# Refining a minibinder for a Marinomonas DUF4174 protein

The target is a DUF4174 domain-containing protein from Marinomonas.

Target sequence: MKMLYQAILFSLLWSLSVQASGLPTLSDLSRFRWENRLVLIDNDKNHTETLTWLVQKNAEVNGRDILWFILHQDSVATNYSGKITSDFASQVRQIYRIGQSQMLLIGKDGGVKSRLDQVDLQAIFTEIDAMPMRRREMRD

Starting binder sequence: MKKKKELVPSPIFTLILKKKKVKEIIKELAKLLYLNTGVPYYIKATPQGENQYVFEVYREEEVQ

Backbone model:
Amino acid sequence: MKMLYQAILFSLLWSLSVQASGLPTLSDLSRFRWENRLVLIDNDKNHTETLTWLVQKNAEVNGRDILWFILHQDSVATNYSGKITSDFASQVRQIYRIGQSQMLLIGKDGGVKSRLDQVDLQAIFTEIDAMPMRRREMRD
Amino acid sequence: MKKKKELVPSPIFTLILKKKKVKEIIKELAKLLYLNTGVPYYIKATPQGENQYVFEVYREEEVQ
Repeated sequence: MKMLYQAILFSLLWSLSVQASGLPTLSDLSRFRWENRLVLIDNDKNHTETLTWLVQKNAEVNGRDILWFILHQDSVATNYSGKITSDFASQVRQIYRIGQSQMLLIGKDGGVKSRLDQVDLQAIFTEIDAMPMRRREMRD
Repeated sequence: MKKKKELVPSPIFTLILKKKKVKEIIKELAKLLYLNTGVPYYIKATPQGENQYVFEVYREEEVQ
């Protein structure tokens, strides 16, 4: 019975953390330098399938410090849990020059490391795992 | 009885979309997740502002 209490309390605390409104409203991606890798996807045709894959791979995403953003017409889907400005998608497309059906990997240093003409999440994980910075992270 | 089913929190994500699309996304995502994993998912969407929703995805899982 104590373990049930702990599981229920953990779930409640997790839910409260999700509802915390202190996260900054996001209008661009510059604040994540040296914190996160960024995966940007402009995919009008298969966005729900891509979202499904990212949900299934959530542990692998978090283990690599990935923030992902799917730009689909006027919509943005992201694992950033704060608010996003209405012009976020247009600003991201302009800054990173992402084209339709492209996927970009942006390293923690803010550099574009990969630009694919299709969504391929496994290729992105493989590329991250080959990086010297990632290899140092896994040793630590 | 040590075998229980619990909703284990999974990814949290934000989606900017019109309100009438929220139920459609929940239905399609839950369907695809079940087809891909064989495990039921529950998805809760909470408003976070105009045309913004936070999706909480929970996976049913046996507790050991």

All structures and binding effects here are computed predictions, with no experimental test behind them.

## Step 1

Binder Pro11 to Ile, Ile12 to Val and Gln48 to Glu come together. On the target, the proline rests against Val55 and Asn58, the isoleucine grazes Thr78 and Asn79, and the glutamine touches Lys83 and hydrogen-bonds to Ser81's backbone. Is predicted binding stronger or weaker than at the start?

Result: Weaker, so the start remains the working design. Binder Ile11 keeps the proline's partners, but Glu48 disengages and Gln52 loses its bond to target Ile84. The missing hydrogen bonds may explain the decline.

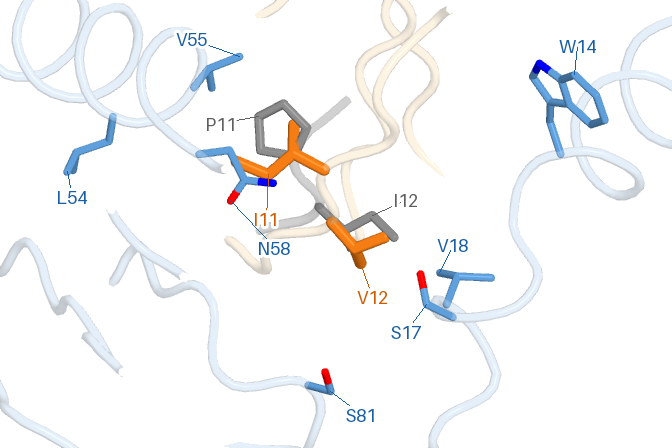
Pro11 to Ile and Ile12 to Val near target Trp14, Val55 and Asn58, with old side chains gray, new ones orange and target residues blue. These views use one predicted model apiece and draw its polar contacts as dashes; the description keeps to bonds found in a majority of the models.

## Step 2

Binder Thr14 to Gln and Leu15 to Phe alter the first strand. The threonine bonds to the target backbone at Thr78 and Tyr80, and the leucine lies against target Ala77. Is this a predicted upgrade?

Result: No, a large downgrade, with no reliable binding arrangement. Larger side chains may hinder pairing with the target's strand.

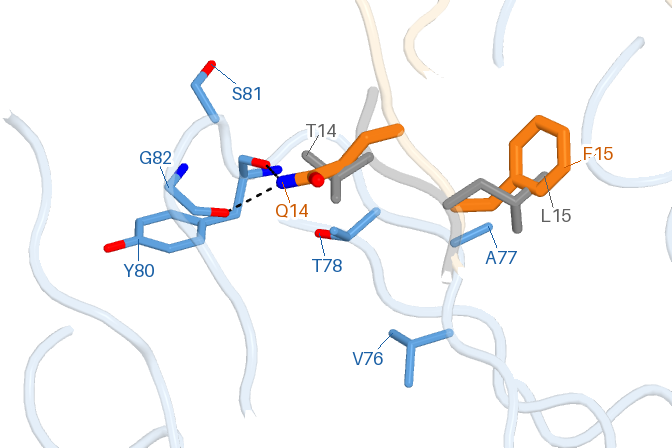
Thr14 to Gln and Leu15 to Phe beside target Ala77, Thr78 and Tyr80.

## Step 3

Binder Glu28 to Asp shortens a helix residue touching target Thr48, while Glu56 to Leu replaces a third-strand residue with no lasting contact. Where does predicted binding stand against the working design?

Result: Level, and neither change is kept. The binder shifts and its Asp28 only grazes target Thr48, suggesting that this contact matters little.

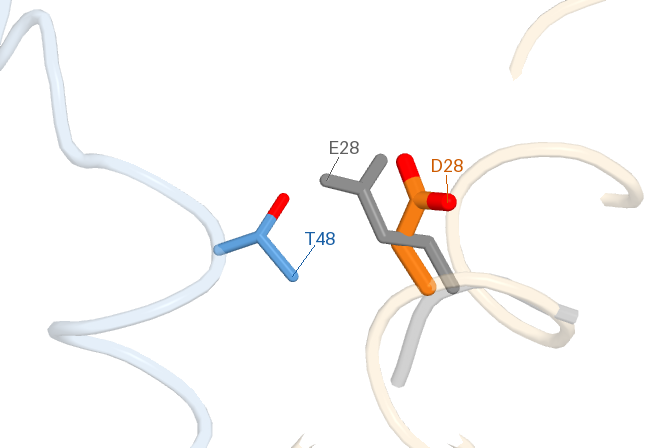
Glu28 to Asp beside target Thr48.

## Step 4

The binder takes Gln48 to Leu, Val54 to Arg and Glu56 to Phe in its second and third strands. The glutamine engages target Ser81 and Lys83, the valine brushes that serine, and the glutamate lacks a steady partner. Is this a stronger or weaker predicted binder?

Result: Stronger, and it becomes the working design. Binder Arg54 touches target Ala20 and Ser81, supplying a bond to the serine's backbone that Leu48's side chain cannot. Salt bridges join binder Lys18 to target Asp74 and binder Glu50 to target Lys83. These gains may contribute, though no single change earns the credit.

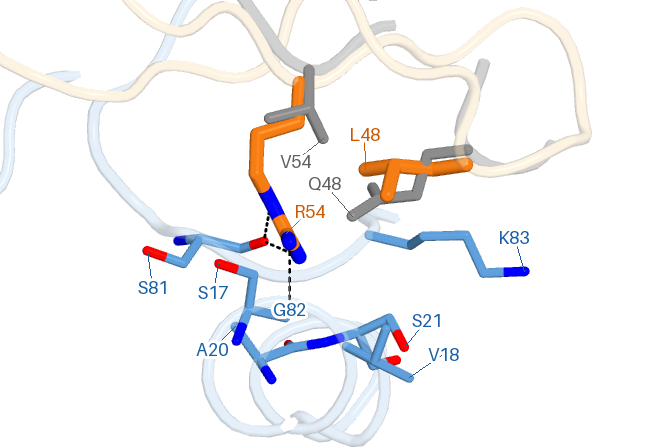
Gln48 to Leu and Val54 to Arg near target Ala20, Ser81 and Lys83.

## Step 5

Binder Leu15 to Val and Glu28 to Gln replace residues touching target Ala77 and Thr48, respectively. Is an upgrade expected?

Result: No, more of a sidegrade, and it is dropped. The valine still reaches the alanine and the glutamine hydrogen-bonds to the threonine, so both seem adequate substitutes.

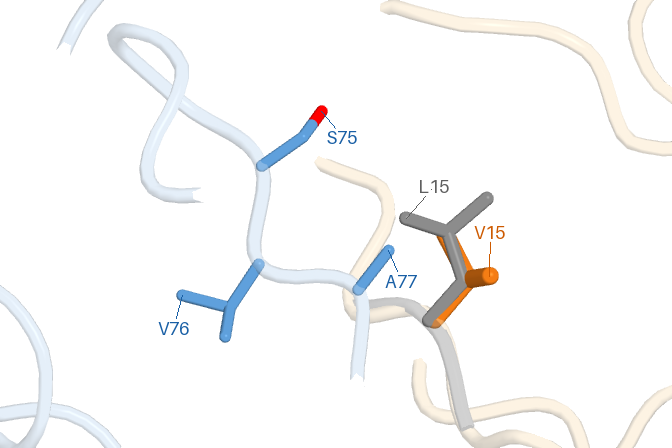
Leu15 to Val beside target Ser75, Val76 and Ala77.

## Step 6

Binder Ile12 to Pro replaces a residue grazing target Asn79, and Glu50 to Lys reverses a loop charge paired with target Lys83. Where does this variant stand in modeled binding?

Result: Level with the working design, which stays. Both recent salt bridges disappear, while binder Ile16 regains a backbone bond to target Ser75. The bridges therefore look dispensable.

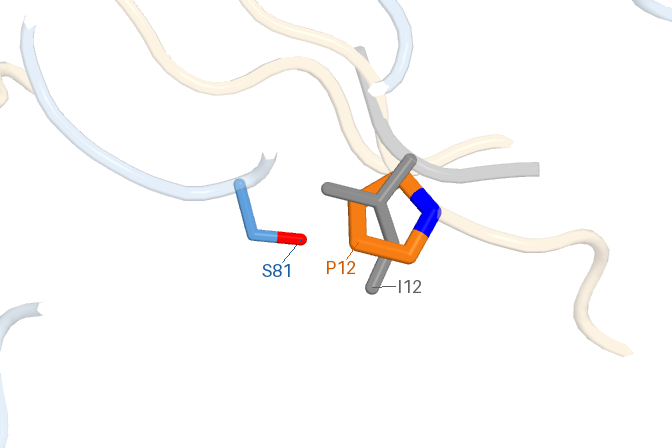
Ile12 to Pro near target Ser81.

## Step 7

Binder Pro11 to Leu accompanies Leu33 to Arg. On the target, the proline contacts Val55 and Asn58, and the helix leucine covers Thr52, Val55 and Gln56. Is computed binding stronger or weaker?

Result: Far weaker, with no dependable placement. Burying a charge where leucine fitted could be costly, as could extra bulk at binder position 11.

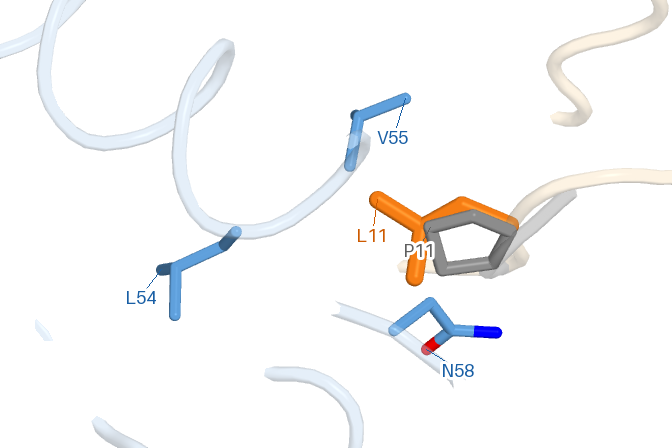
Pro11 to Leu beside target Leu54, Val55 and Asn58.

## Step 8

Binder Pro11 to Ala replaces the ring against target Val55 and Asn58, while Leu48 to Gln restores the original residue beside target Lys83. Is the pair a predicted upgrade?

Result: Yes, and both are carried forward. The binder shifts, its Ala11 keeping both partners and its Gln48 bonding to the target backbone at Ser81 and Gly82. Binder Pro9 and Ile12 now meet target Trp14, and binder Ser10's backbone bonds to target Asn58. A less constrained strand and the restored amide may both help.

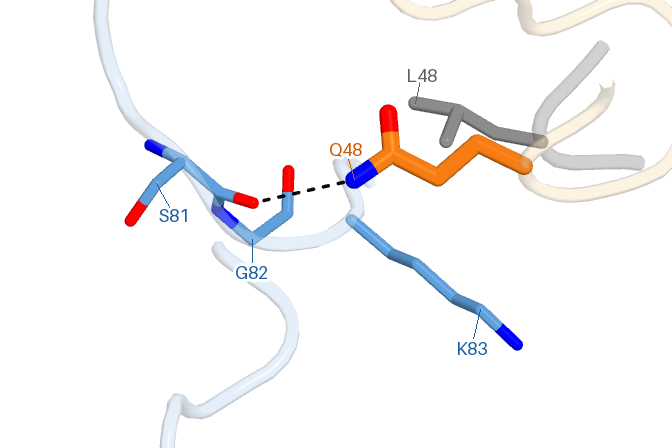
Leu48 to Gln beside target Ser81, Gly82 and Lys83.

## Step 9

Leu29 to Pro, Asn36 to Asp and Thr37 to Val all fall in the binder's helix. The leucine touches target Thr52, and the other two touch target Gln56, the asparagine with a hydrogen bond. Where does predicted binding stand?

Result: Far behind the working design, without a trustworthy complex. Proline probably disrupts the helix, though its effect is not isolated.

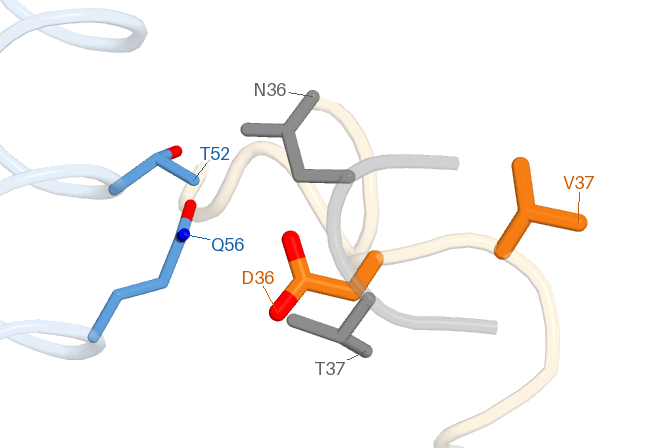
Asn36 to Asp and Thr37 to Val near target Thr52 and Gln56, with the variant overlaid on the earlier design's pose.

## Step 10

The binder takes Leu33 to Thr, Gln52 to Ile and Phe56 to Val. On the target, the leucine covers Thr52, Val55 and Gln56, the glutamine bonds to Ile84's backbone, and the phenylalanine now meets Trp14, Ser15 and Val18. Is expected binding stronger or weaker?

Result: Far weaker, and no convincing arrangement emerges. Shrinking two hydrophobic side chains and removing an amide plausibly weakens several patches at once.

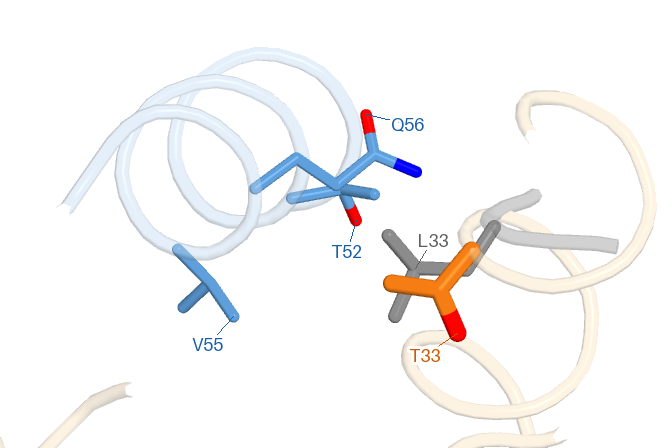
Leu33 to Thr facing target Thr52, Val55 and Gln56.

## Step 11

Binder Lys5 to Trp, Leu33 to Trp and Arg54 to Trp add large rings. On the target, the lysine touches Met3, the leucine covers Thr52, Val55 and Gln56, and the arginine engages Val18 and Ser81's backbone. Is this a modeled upgrade?

Result: No, a large downgrade that leaves the binder's placement uncertain. Crowding is one possibility. All three replacements of binder Leu33 accompany large losses, though always alongside other changes.

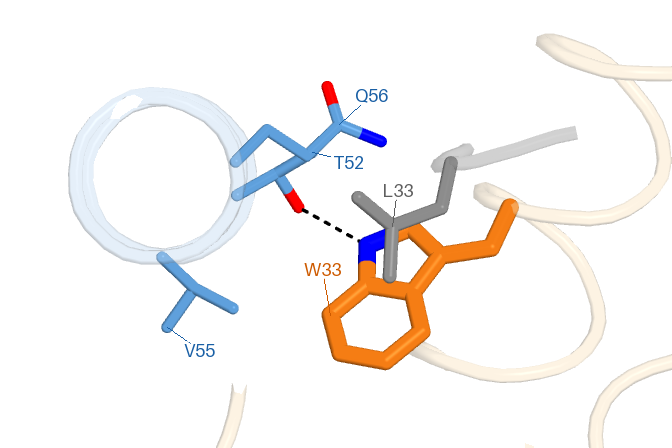
Leu33 to Trp facing target Thr52, Val55 and Gln56.

## Step 12

Binder Ser10 to Tyr replaces a residue whose backbone bonds to target Asn58, and Lys44 to His replaces one skimming target Ser11. Where does computed binding stand?

Result: Level, so the working design stays. The tyrosine adds bonds to the target backbone at Val55 and Gln56, and the histidine bonds to target Ser11. Some packing is lost elsewhere, but the contacts do not clearly explain the tie.

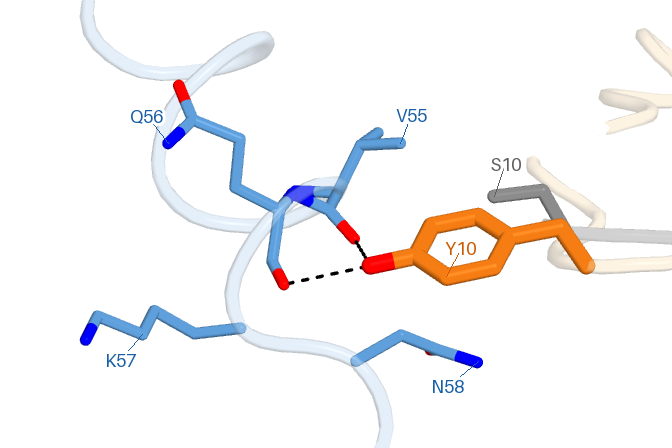
Ser10 to Tyr near target Val55, Gln56 and Asn58.

## Step 13

Binder Pro9 to Arg comes with Glu28 to Asn. The proline lies against target Phe10 and Trp14, the glutamate against target Thr48. Is predicted binding stronger or weaker?

Result: Weaker. The binder shifts, its Arg9 only brushes target Leu16, and its Asn28 disengages. Since binder position 28 tolerates other changes, losing proline's fit against the aromatic rings is the likelier cause.

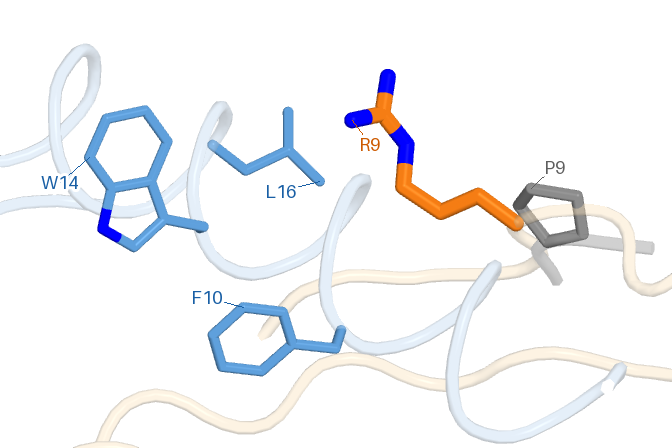
Pro9 to Arg near target Phe10, Trp14 and Leu16.

## Step 14

Binder Glu6 to Pro and Phe13 to Gln alter the first strand. The glutamate grazes target Met3, while the phenylalanine nestles among target Leu51, Val55 and Trp68. Is an upgrade predicted?

Result: No, a large downgrade. In the shifted complex, binder Pro6 has no steady partner and Gln13 pairs with the backbone of target Thr78. Losing the ring from a hydrophobic patch probably hurts, and proline may also distort the strand.

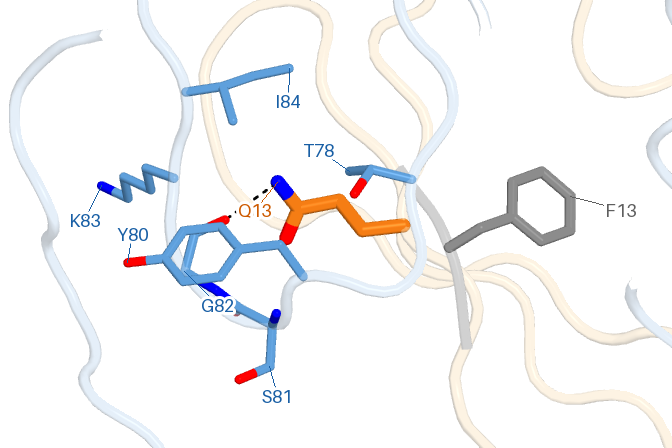
Phe13 to Gln near target Thr78 and Tyr80, with the old binder overlaid on the new pose.

## Step 15

Binder Thr14 to Tyr accompanies Tyr58 to Ile. The threonine pairs backbones with target Thr78, and the original tyrosine bonds to target Ser11 and touches target Trp14. Where does expected binding stand?

Result: Behind the working design. Backbone pairing survives, but binder Ile58 makes no lasting contact, and the shifted binder's Pro9 and Ile12 leave target Trp14. Uncovering that tryptophan may account for the loss.

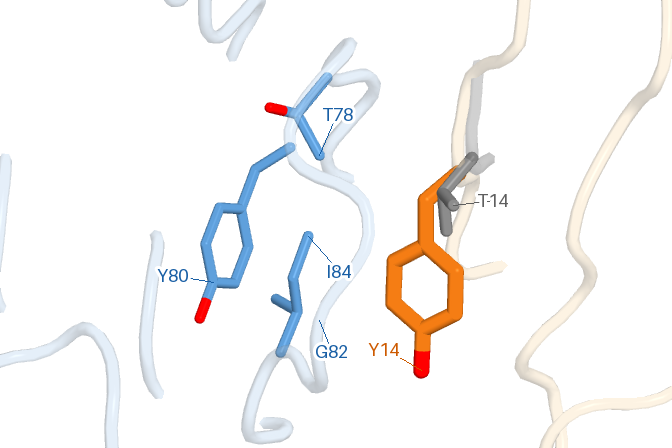
Thr14 to Tyr beside target Thr78, Tyr80 and Ile84.

## Step 16

Binder Ile12 to Ala trims a residue touching target Trp14 and Val18, and Leu15 to Ile reshapes one against target Ala77. Is modeled binding stronger or weaker?

Result: Stronger, giving a new working design. The contacts with target Trp14 and Ala77 persist. Binder Gln52 gains packing against target Ile84, and binder Arg54 switches its hydrogen bond to target Tyr80's backbone. Isoleucine's preference for strands may help, as may a closer fit around alanine.

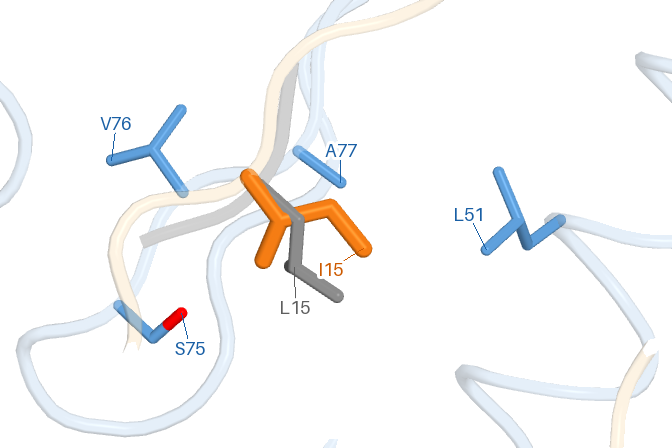
Leu15 to Ile near target Leu51, Val76 and Ala77.

## Step 17

The binder takes Ile16 to Val, Glu50 to Lys and Tyr53 to Phe. Only the isoleucine steadily engages the target, bonding through its backbone to Ser75 and Val76 and resting against Val76 and Ile84. Is this a predicted upgrade?

Result: No, a sidegrade that is not kept. Valine loses packing against target Val76 but preserves both backbone bonds, which may matter more.

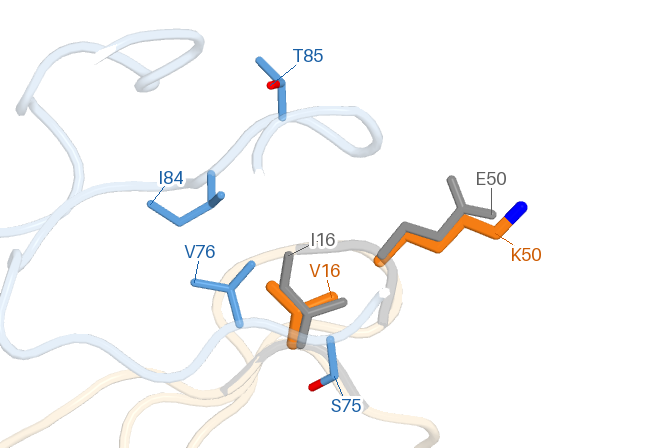
Ile16 to Val and Glu50 to Lys near target Val76, Ile84 and Thr85.

## Step 18

Binder Leu29 to Phe enlarges a helix residue touching target Leu51 and Thr52, while Tyr42 to Phe alters a second-strand residue with no steady partner. Where does predicted binding stand?

Result: Behind the working design. Binder Phe29 retains only the contact with target Leu51, suggesting that a rigid ring fits here less well than leucine.

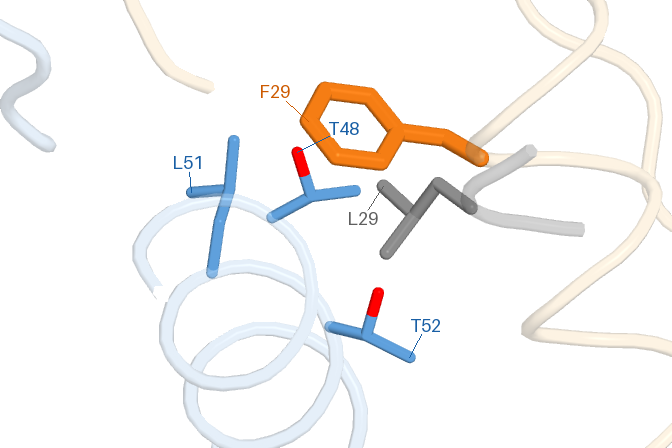
Leu29 to Phe facing target Thr48, Leu51 and Thr52.

## Step 19

Binder Ile16 to Val, at the contact with target Ser75, Val76 and Ile84, comes with Tyr42 to His, at a position without steady contact. Is computed binding stronger or weaker?

Result: Neither; it is about equivalent, and the working design stays. Valine's packing fades while both backbone bonds hold, again suggesting that strand pairing matters most here.

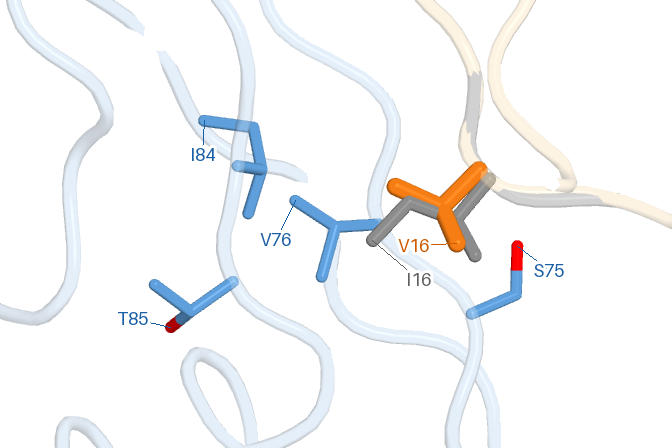
Ile16 to Val beside target Ser75, Val76 and Ile84.

## What the predictions favor

The best design comes from step 16 and is predicted to bind far better than the start, with a confidently modeled interface. It carries Pro11 to Ala, Ile12 to Ala, Leu15 to Ile, Val54 to Arg and Glu56 to Phe.

Final binder sequence: MKKKKELVPSAAFTIILKKKKVKEIIKELAKLLYLNTGVPYYIKATPQGENQYRFFVYREEEVQ

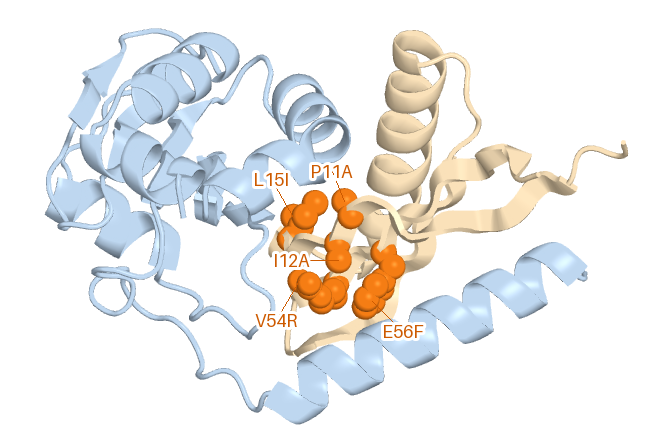
The final complex, with the target pale blue, the binder pale orange and side chains that differ from the start as orange spheres.

The predictions favor a binder strand whose positions 14 and 16 pair with target Thr78 and Val76. It carries small residues at 11 and 12, an aliphatic one at 15, and Phe13 against target Leu51, Val55 and Trp68. Binder leucines 29, 32 and 33 suit the target helix around Thr52, with binder Asn36 bonding to target Gln56.

Hydrogen-bond donors at binder Gln48, Gln52 and Arg54 suit the target's loop backbone from Tyr80 to Ile84. Binder Pro9 and Phe56 cover target Trp14, while binder Tyr58 bonds to target Ser11.

Because changes come in groups, individual preferences remain inferences. The predictions argue against proline within the binder's helix, added bulk at 11, 14 or 29, polar replacements at 9 or 13, and replacing Leu33. They show little reward for a particular charge at binder position 28 or 50.